Sequence changes in a minibinder for a Bacteroidota sorting domain

The target is a secretion system C-terminal sorting domain-containing protein from Bacteroidota, possibly just one domain of it.

Target sequence: MKKNYLLIIVLLTSTLSFGQLSNSEPRNGYNQIDGFAVYPNPITNGSFRISFTQGTTKELKVYDMLGKLVLAKNVRRNVLIKVDKLNPGIYILRVEEDGKKATRKLVIE

Starting binder: DEKSFKGLFKGDDGTSKDFYIIMQVLAEAIKRKLNPKQLRKNIKLVKKQFKKAIKKEKNKEEKEKFKAVFKQFLEEFDEFEKEQ

Modelled complex:
Amino acid sequence: MKKNYLLIIVLLTSTLSFGQLSNSEPRNGYNQIDGFAVYPNPITNGSFRISFTQGTTKELKVYDMLGKLVLAKNVRRNVLIKVDKLNPGIYILRVEEDGKKATRKLVIE
Amino acid sequence: DEKSFKGLFKGDDGTSKDFYIIMQVLAEAIKRKLNPKQLRKNIKLVKKQFKKAIKKEKNKEEKEKFKAVFKQFLEEFDEFEKEQ
């Protein structure tokens, strides 16, 4: 099959990018925040935990698939975020700190 | 506008890694046929940011892969719109 469907191509390419981001990226590279992790993902029980190496304040934002901001919160370290009011689906999680930023795909089941 | 991806790109230096995530989310919205007018606006914005991301990508192999994936993405979206 010479053509991949749009979703399949984007998913395959992004899987490779995820591997590079999590294991091989410089700690202070463009748009990275040290130790940034989210779990579980997919989210199955209406909440997820977000953690960072540094205890400094970060801005957390969650966008839906159309770019609507559906959650915004300031967080400092390991914190539990409740998303039980959000519909199942795929979301964009953005975290910002002092000009640094990180982005994750967030899956709510 | 807070209802668009514009806020998501604010302060963004166009790293290709974040861009792939945004494209995944847009592809899912297209598959689910969500709000075609808003999707068209979002893709127009992503197209503008694509040009910034391409310029910042230093790895030639990643640059070509990035261009090919985005070109395919735009072609598939154009076909999707025509089938609506």
């Amino acid at each position: 099959m010479k053509k991949n469907y749009l979703l399949i191509i984007v998913l395959l390419t992004s899987t490779l990018s995820f591997g590079q981001l999590s294991n091989s990226e410089p700690r202070n590279g463009y748009n990275q925040i040290d130790g940034f992790a989210v779990y579980p993902n997919p989210i199955t029980n209406g909440s997820f935990r977000i953690s960072f190496t540094q205890g400094t304040t970060k801005e957390l934002k969650v966008y839906d698939m159309l770019g609507k901001l559906v959650l915004a919160k300031n967080v400092r370290r390991n914190v539990l975020i409740k998303v039980d009011k959000l519909n199942p689906g795929i979301y964009i999680l953005r975290v910002e700190e002092d000009g640094k930023k990180a982005t994750r795909k967030l899956v709510i089941e | 506008d807070e209802k668009s991806f514009k806020g998501l790109f604010k302060g963004d230096d166009g790293t290709s890694k974040d861009f792939y995530i945004i494209m995944q989310v847009l592809a899912e919205a297209i598959k689910r046929k969500l709000n075609p007018k808003q999707l068209r606006k979002n893709i127009k914005l992503v197209k503008k940011q694509f040009k910034k991301a391409i310029k910042k990508e230093k790895n030639k192999e990643e640059k070509e892969k990035f261009k090919a994936v985005f070109k395919q993405f735009l072609e598939e979206f154009d076909e999707f719109e025509k089938e609506q």

All structures and binding effects here are computed, and would need confirming by experiment.

The first mutant is G14N, at a binder loop glycine with no stable target contact. When you put this change into the binder, predicted affinity rises. N14 hydrogen-bonds to target R94, so the gain probably comes from a polar side chain reaching a partner that glycine cannot. This mutant becomes the current lead.

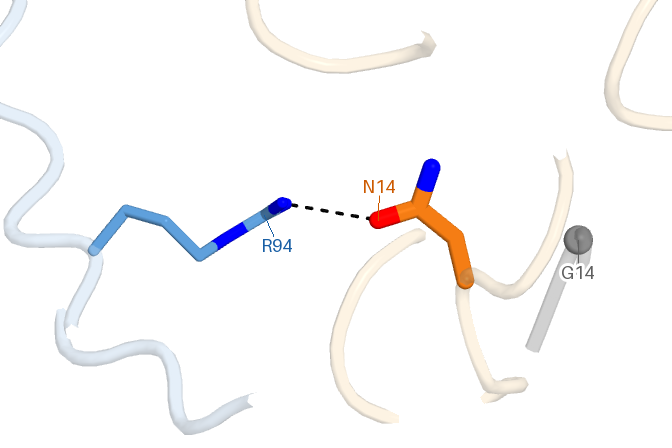
G14N beside target R94, with the old side chain gray, the new one orange and target residues blue. Only one of the repeated predictions is pictured each time, with dashes for its possible hydrogen bonds; the text follows the consensus of the predictions, so the two can differ.

Next come F5Y and L39R. Binder F5, in helix 1, rests against target M65, L66 and G67, and binder L39, in helix 3, also meets L66. Engineered into the current lead, the pair greatly loosens predicted binding. No reliable pose emerges. A hydroxyl or a charge may be costly against this nonpolar patch, though either change could be responsible.

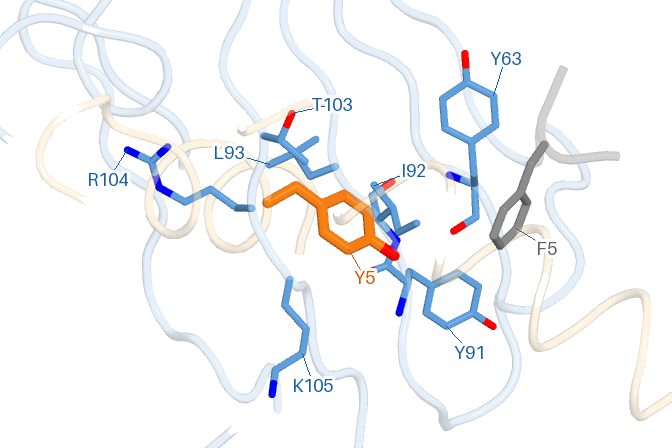
F5Y with target Y63, I92 and T103 among the residues drawn.

I21R, N42S and E57L are tested together. Binder I21, in helix 2, lies against target T103, R104 and K105, binder N42 hydrogen-bonds to the target L66 backbone, and binder E57 has no regular partner. With these changes, the complex is expected to form far less readily. The model cannot place the binder with confidence. Arginine beside target R104 and K105 could be repelled, but that effect is not isolated.

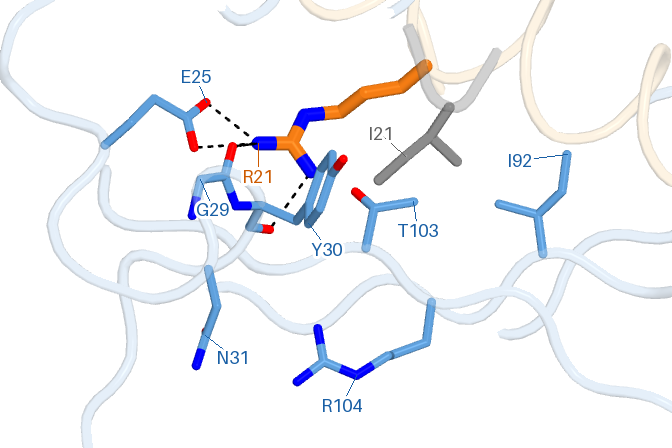
I21R near target I92, T103 and R104.

N59W replaces a binder loop residue with no lasting target contact. Compared with the current lead, its predicted binding is judged about equivalent. The tryptophan finds no partner either, so its bulk apparently adds nothing, and it is not kept.

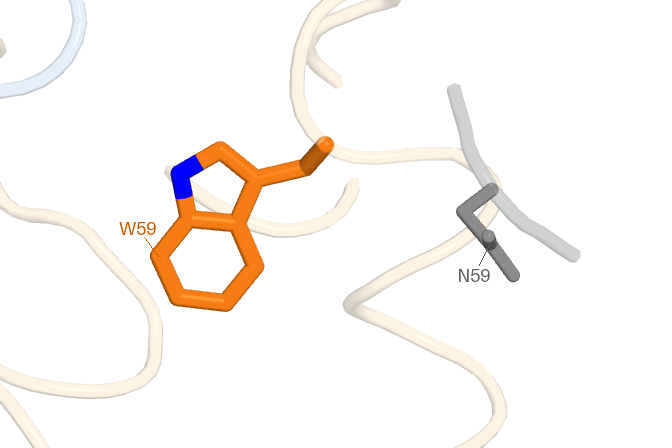
N59W, with no target residue close enough to draw.

The next mutant combines L8Q, E57Q and E79I. Binder L8 nestles against target Y63 and I92, with its backbone hydrogen-bonded to target R94. Binder E57 is free of the target, and binder E79 only grazes target K3. Given these changes, the binder is predicted to bind much worse. Its placement becomes uncertain. Making the nonpolar L8 contact polar is the likeliest cause, although the other changes may contribute.

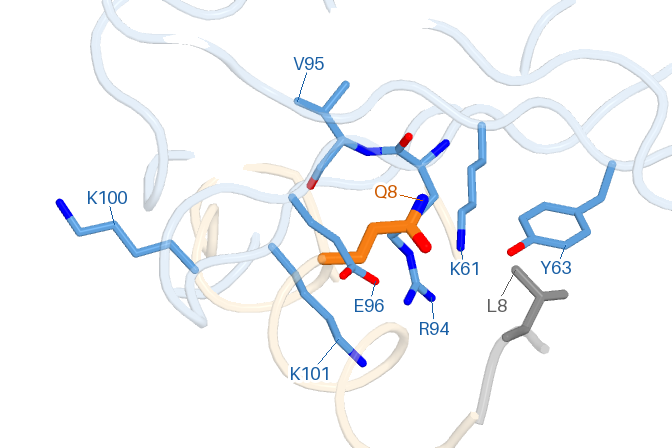
L8Q near target K61, Y63 and R94.

A29L enlarges a binder helix 2 residue that touches target M65. Here is what it does in the model: it lowers affinity sharply. No dependable complex is found. Leucine is also nonpolar, so the likely problem is too little room beside M65.

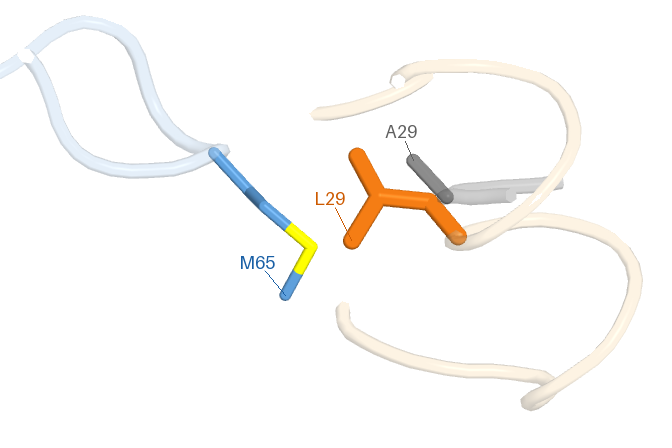
A29L beside target M65.

I21Y and A27F both sit in binder helix 2, where I21 contacts target T103 to K105 and A27 has no consistent partner. When you put them into the binder, predicted affinity falls. Y21 meets the same residues, F27 brushes target I8, and binder F5 and Q24 gain contacts. The contacts do not explain the loss.

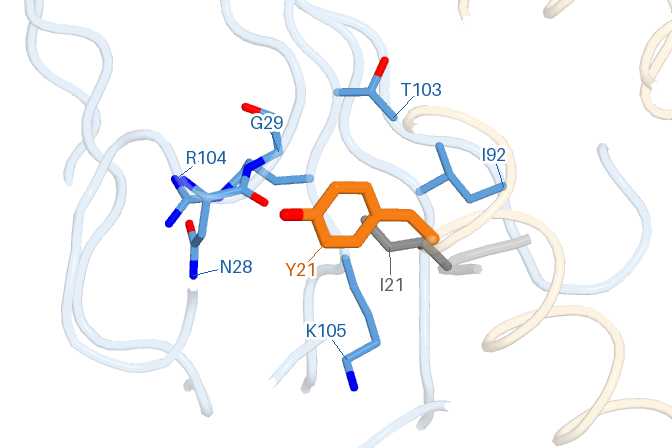
I21Y with target T103, R104 and K105.

S16W, D18Y and F80M follow. Binder S16 skims target S22, binder D18 hydrogen-bonds to target T103, and binder F80 stays clear of the target. Engineered into the current lead, the set greatly weakens predicted binding. Y18 leans on target Y30 and T103 without the hydrogen bond, while W16 and M80 find no partner. The pose moves, and binder N14 loses its bond to target R94. The added bulk may disrupt these polar contacts.

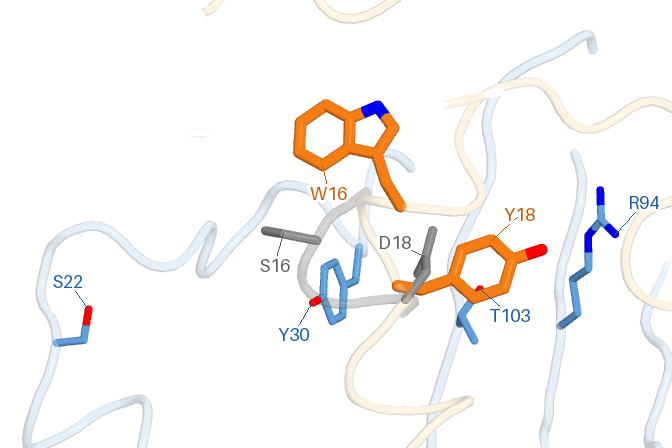
D18Y and S16W with target S22, Y30, R94 and T103.

Another mutant carries T15S, L34E and K44E. Of these binder residues, only L34, in a loop, holds a target contact, with M65. With these changes, the complex is expected to form less readily. In a shifted pose, E34 only skims target M65 and L66, and S15 grazes target Y30. A carboxylate is plausibly a poor substitute for leucine on that greasy surface.

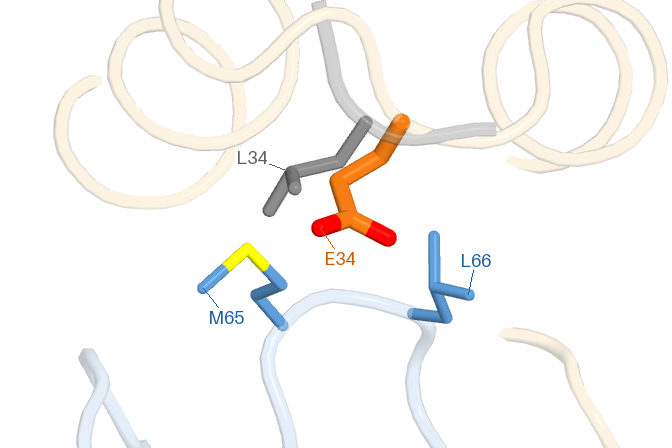
L34E beside target M65 and L66.

Q24A, A27S and N42S come next. Binder Q24 hydrogen-bonds to target K105, binder A27 has no stable partner, and binder N42 bonds to the target L66 backbone. Against the current lead, this mutant's computed binding is judged worse. S42 keeps its bond, but A24 loses touch with the target. The pose shifts and binder D18 gains a salt bridge to target R94, which apparently does not offset losses such as the K105 bond.

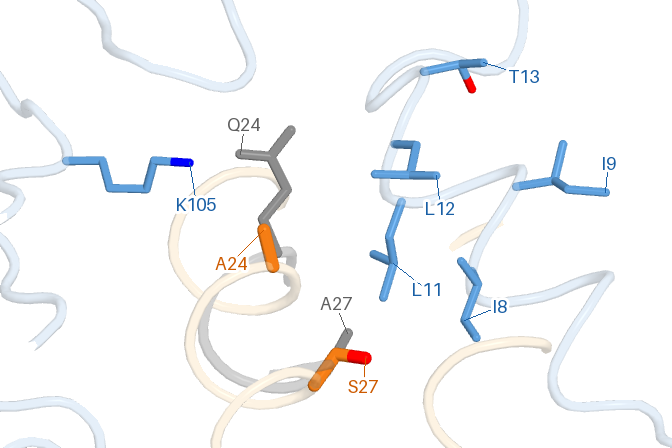
Q24A and A27S with target I8, T13 and K105 among the residues drawn.

K17Q, I21Q and Q24E run along binder helix 2. K17 lightly touches target S22 and E25, I21 lies against target T103 to K105, and Q24 hydrogen-bonds to target K105. Given these changes, the binder is predicted to bind better. Q17 meets target P26, Q21 hydrogen-bonds to the target K105 backbone, and E24 forms a salt bridge with that lysine.

The pose also shifts. Binder E2 gains a salt bridge to target K61 and a backbone hydrogen bond to target Y63, and binder K3 pairs backbones with target L69, while binder F5 leaves target M65 and L66. A better match to the basic target strand may explain the gain, but credit belongs to the set. This becomes the current lead.

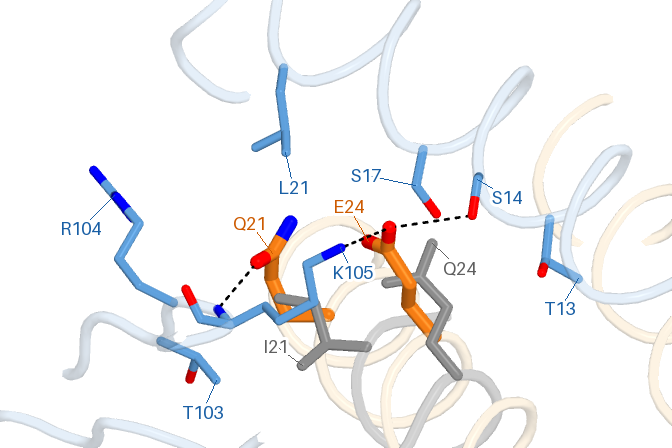
I21Q and Q24E with target T103, R104 and K105 among the residues drawn.

K3P alters the binder lysine that touches target L69 and hydrogen-bonds with its backbone. Here is its modelled effect: it lowers affinity. P3 rests on target L66 and K68 instead. Binder E2 loses its bonds to target K61 and Y63, and binder F5 its backbone bond to target G67. Proline lacks an amide hydrogen and restricts the chain, which probably undoes this strand-like pairing.

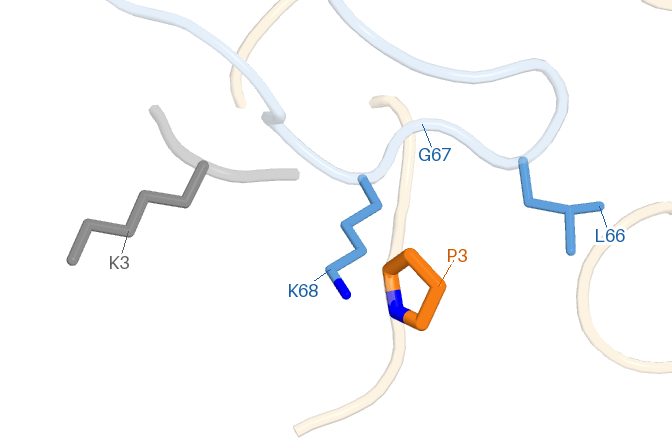
K3P near target L66, G67 and K68.

I30R is paired with Q38A. Binder I30 has no regular target contact, and binder Q38 just brushes target L66. When you put both into the binder, predicted affinity falls steeply. No trustworthy pose remains. Such sparse contacts do not explain this, though I30 might support the binder's own fold.

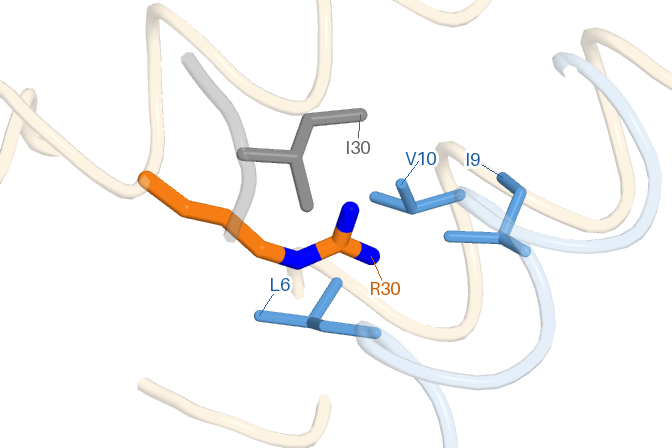
I30R near target L6, I9 and V10.

D18L and A27Y change binder helix 2, where D18 hydrogen-bonds to target T103 and A27 grazes target T13. Engineered into the current lead, they greatly loosen predicted binding. L18 hardly reaches T103, and Y27 has no stable partner. The pose moves and binder E2, K3 and F5 lose contacts, although binder Q21 picks up a bond to T103. As with D18Y, losing the aspartate is a plausible but unisolated cause.

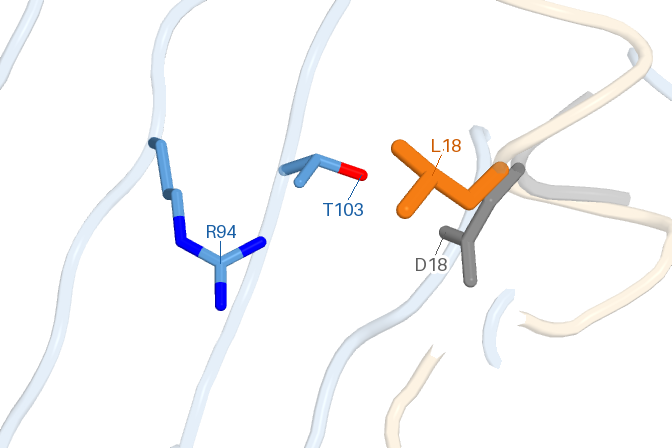
D18L with target R94 and T103.

In S4N with Q21T, binder S4 skims target Y63 and G67, and binder Q21 bonds to the target K105 backbone. With these changes, the complex is expected to form less readily. N4 makes only glancing contact, and T21 touches target T103 to K105 without the hydrogen bond. The pose shifts, breaking the bonds from binder E2 and K3. Threonine may be too short to replace glutamine here.

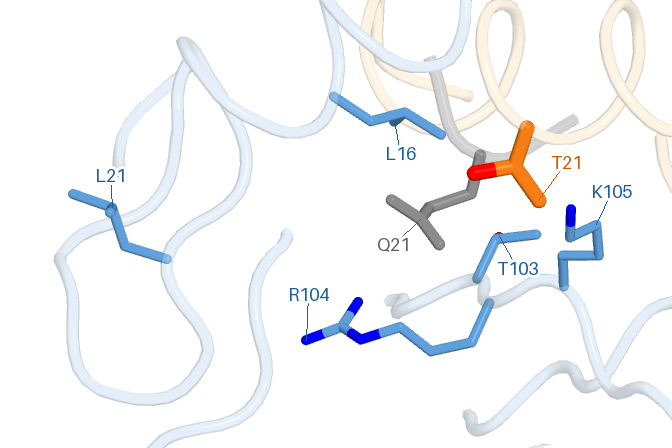
Q21T with target T103, R104 and K105.

K3P now accompanies E24Q, at the binder residues that pair with target L69 and salt-bridge to target K105, respectively. Against the current lead, predicted binding is judged worse. P3 lies on target K68, Q24 only brushes target S22 and K105, and the bonds from binder E2 and F5 vanish. Since K3P is unfavorable alone, the value of the salt bridge cannot be separated out.

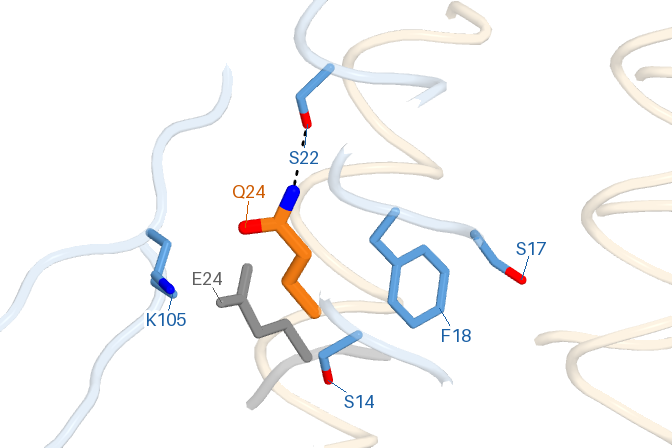
E24Q with target F18, S22 and K105 among the residues drawn.

Another mutant joins K3P, at the target L69 contact, with F80Y, at a binder helix 4 residue that does not engage the target. Given this pair, the binder is predicted to bind worse. Y80 gains no contact, while P3 meets target L66 and K68 and the same N-terminal bonds disappear. Proline is probably sufficient to explain the result.

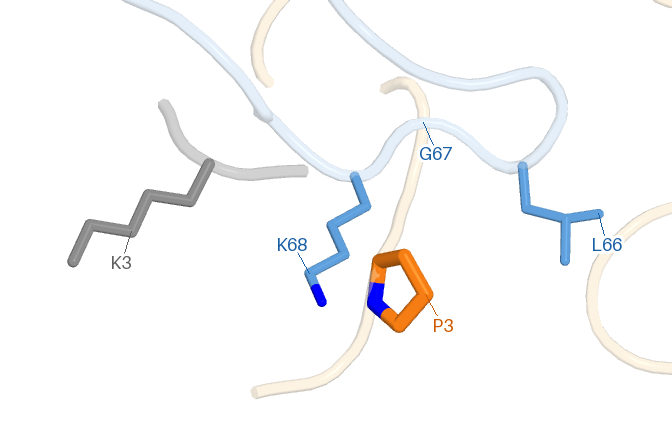
K3P beside target L66, G67 and K68.

S4N is then combined with N59D. Binder S4 skims target Y63 and G67, and binder N59 now grazes target R27. Here is what the pair does in the model: it raises affinity. N4 touches much as serine did, but D59 forms a salt bridge with R27, and in the shifted pose binder Q17 and E62 meet target Y30. The new charge pair is the likelier cause, though it is not tested alone. Both changes enter the current lead.

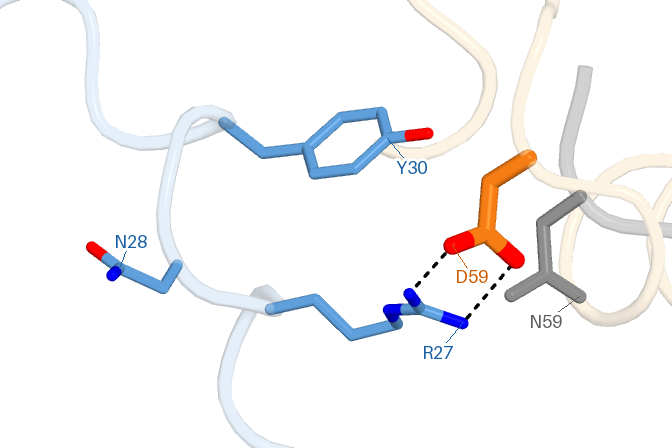
N59D with target R27, N28 and Y30.

G11D, L34A and V69K are tested together. Binder G11 has no stable partner, binder L34 lies against target M65, and binder V69 against target L21. When you put these changes into the binder, predicted affinity falls. D11 just reaches target K101, A34 only skims target M65 and L66, and K69 loses contact. The pose shifts, and binder K10 loses its backbone bond to K101. Reduced nonpolar contact may be responsible.

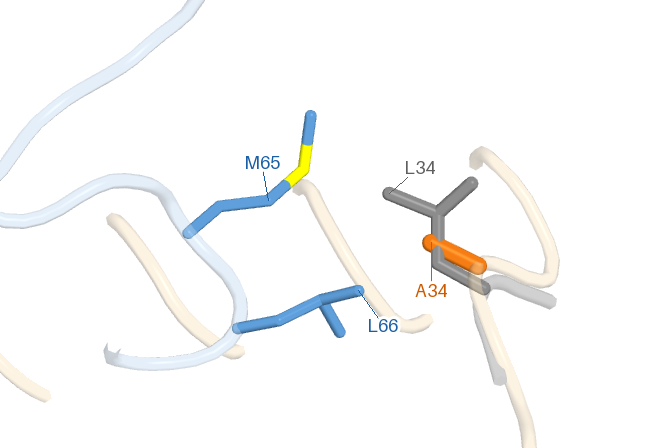
L34A beside target M65 and L66.

The best design overall carries S4N, G14N, K17Q, I21Q, Q24E and N59D. It is predicted to bind far better than the starting binder, with a confidently modelled interface.

Final binder: DEKNFKGLFKGDDNTSQDFYQIMEVLAEAIKRKLNPKQLRKNIKLVKKQFKKAIKKEKDKEEKEKFKAVFKQFLEEFDEFEKEQ

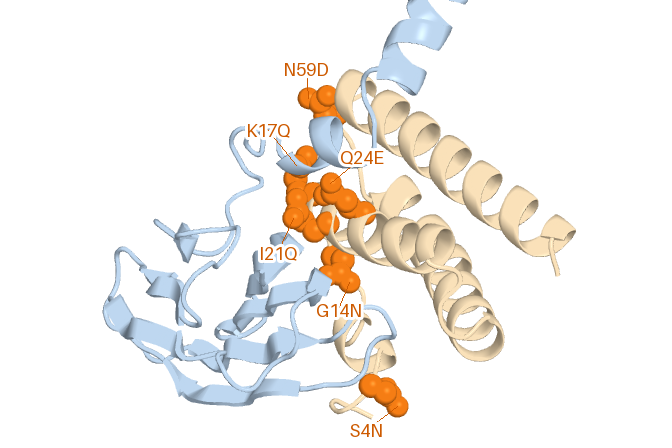
The final complex, with the target pale blue, the binder pale orange and side chains that differ from the start as orange spheres.

The predictions favor a nonpolar center that fits closely. Binder L8 covers target Y63 and I92, binder V25, A29 and L34 surround target M65, and binder L39 meets target L66, while binder V69 and F73 meet target L21 and F18. Position 29 appears to need a small side chain. Mutants that add polarity at binder 5, 8, 34, 39 or 69 fare worse, though always alongside other changes.

Around that center, the predictions favor polar and acidic side chains facing the target's basic surface. Binder N14 bonds to target R94, binder D18 to target T103, and binder Q21 to the target K105 backbone. Binder E2, D13, E24 and D59 pair with target K61, K101, K105 and R27, respectively. Of these, only N14 is shown to help by a single change. The binder's N-terminal backbone should stay free to pair with target G67 and L69. The clearest things to avoid are proline at binder 3 and extra bulk at 29, with less direct evidence against replacing D18 or putting arginine, tyrosine or threonine at 21.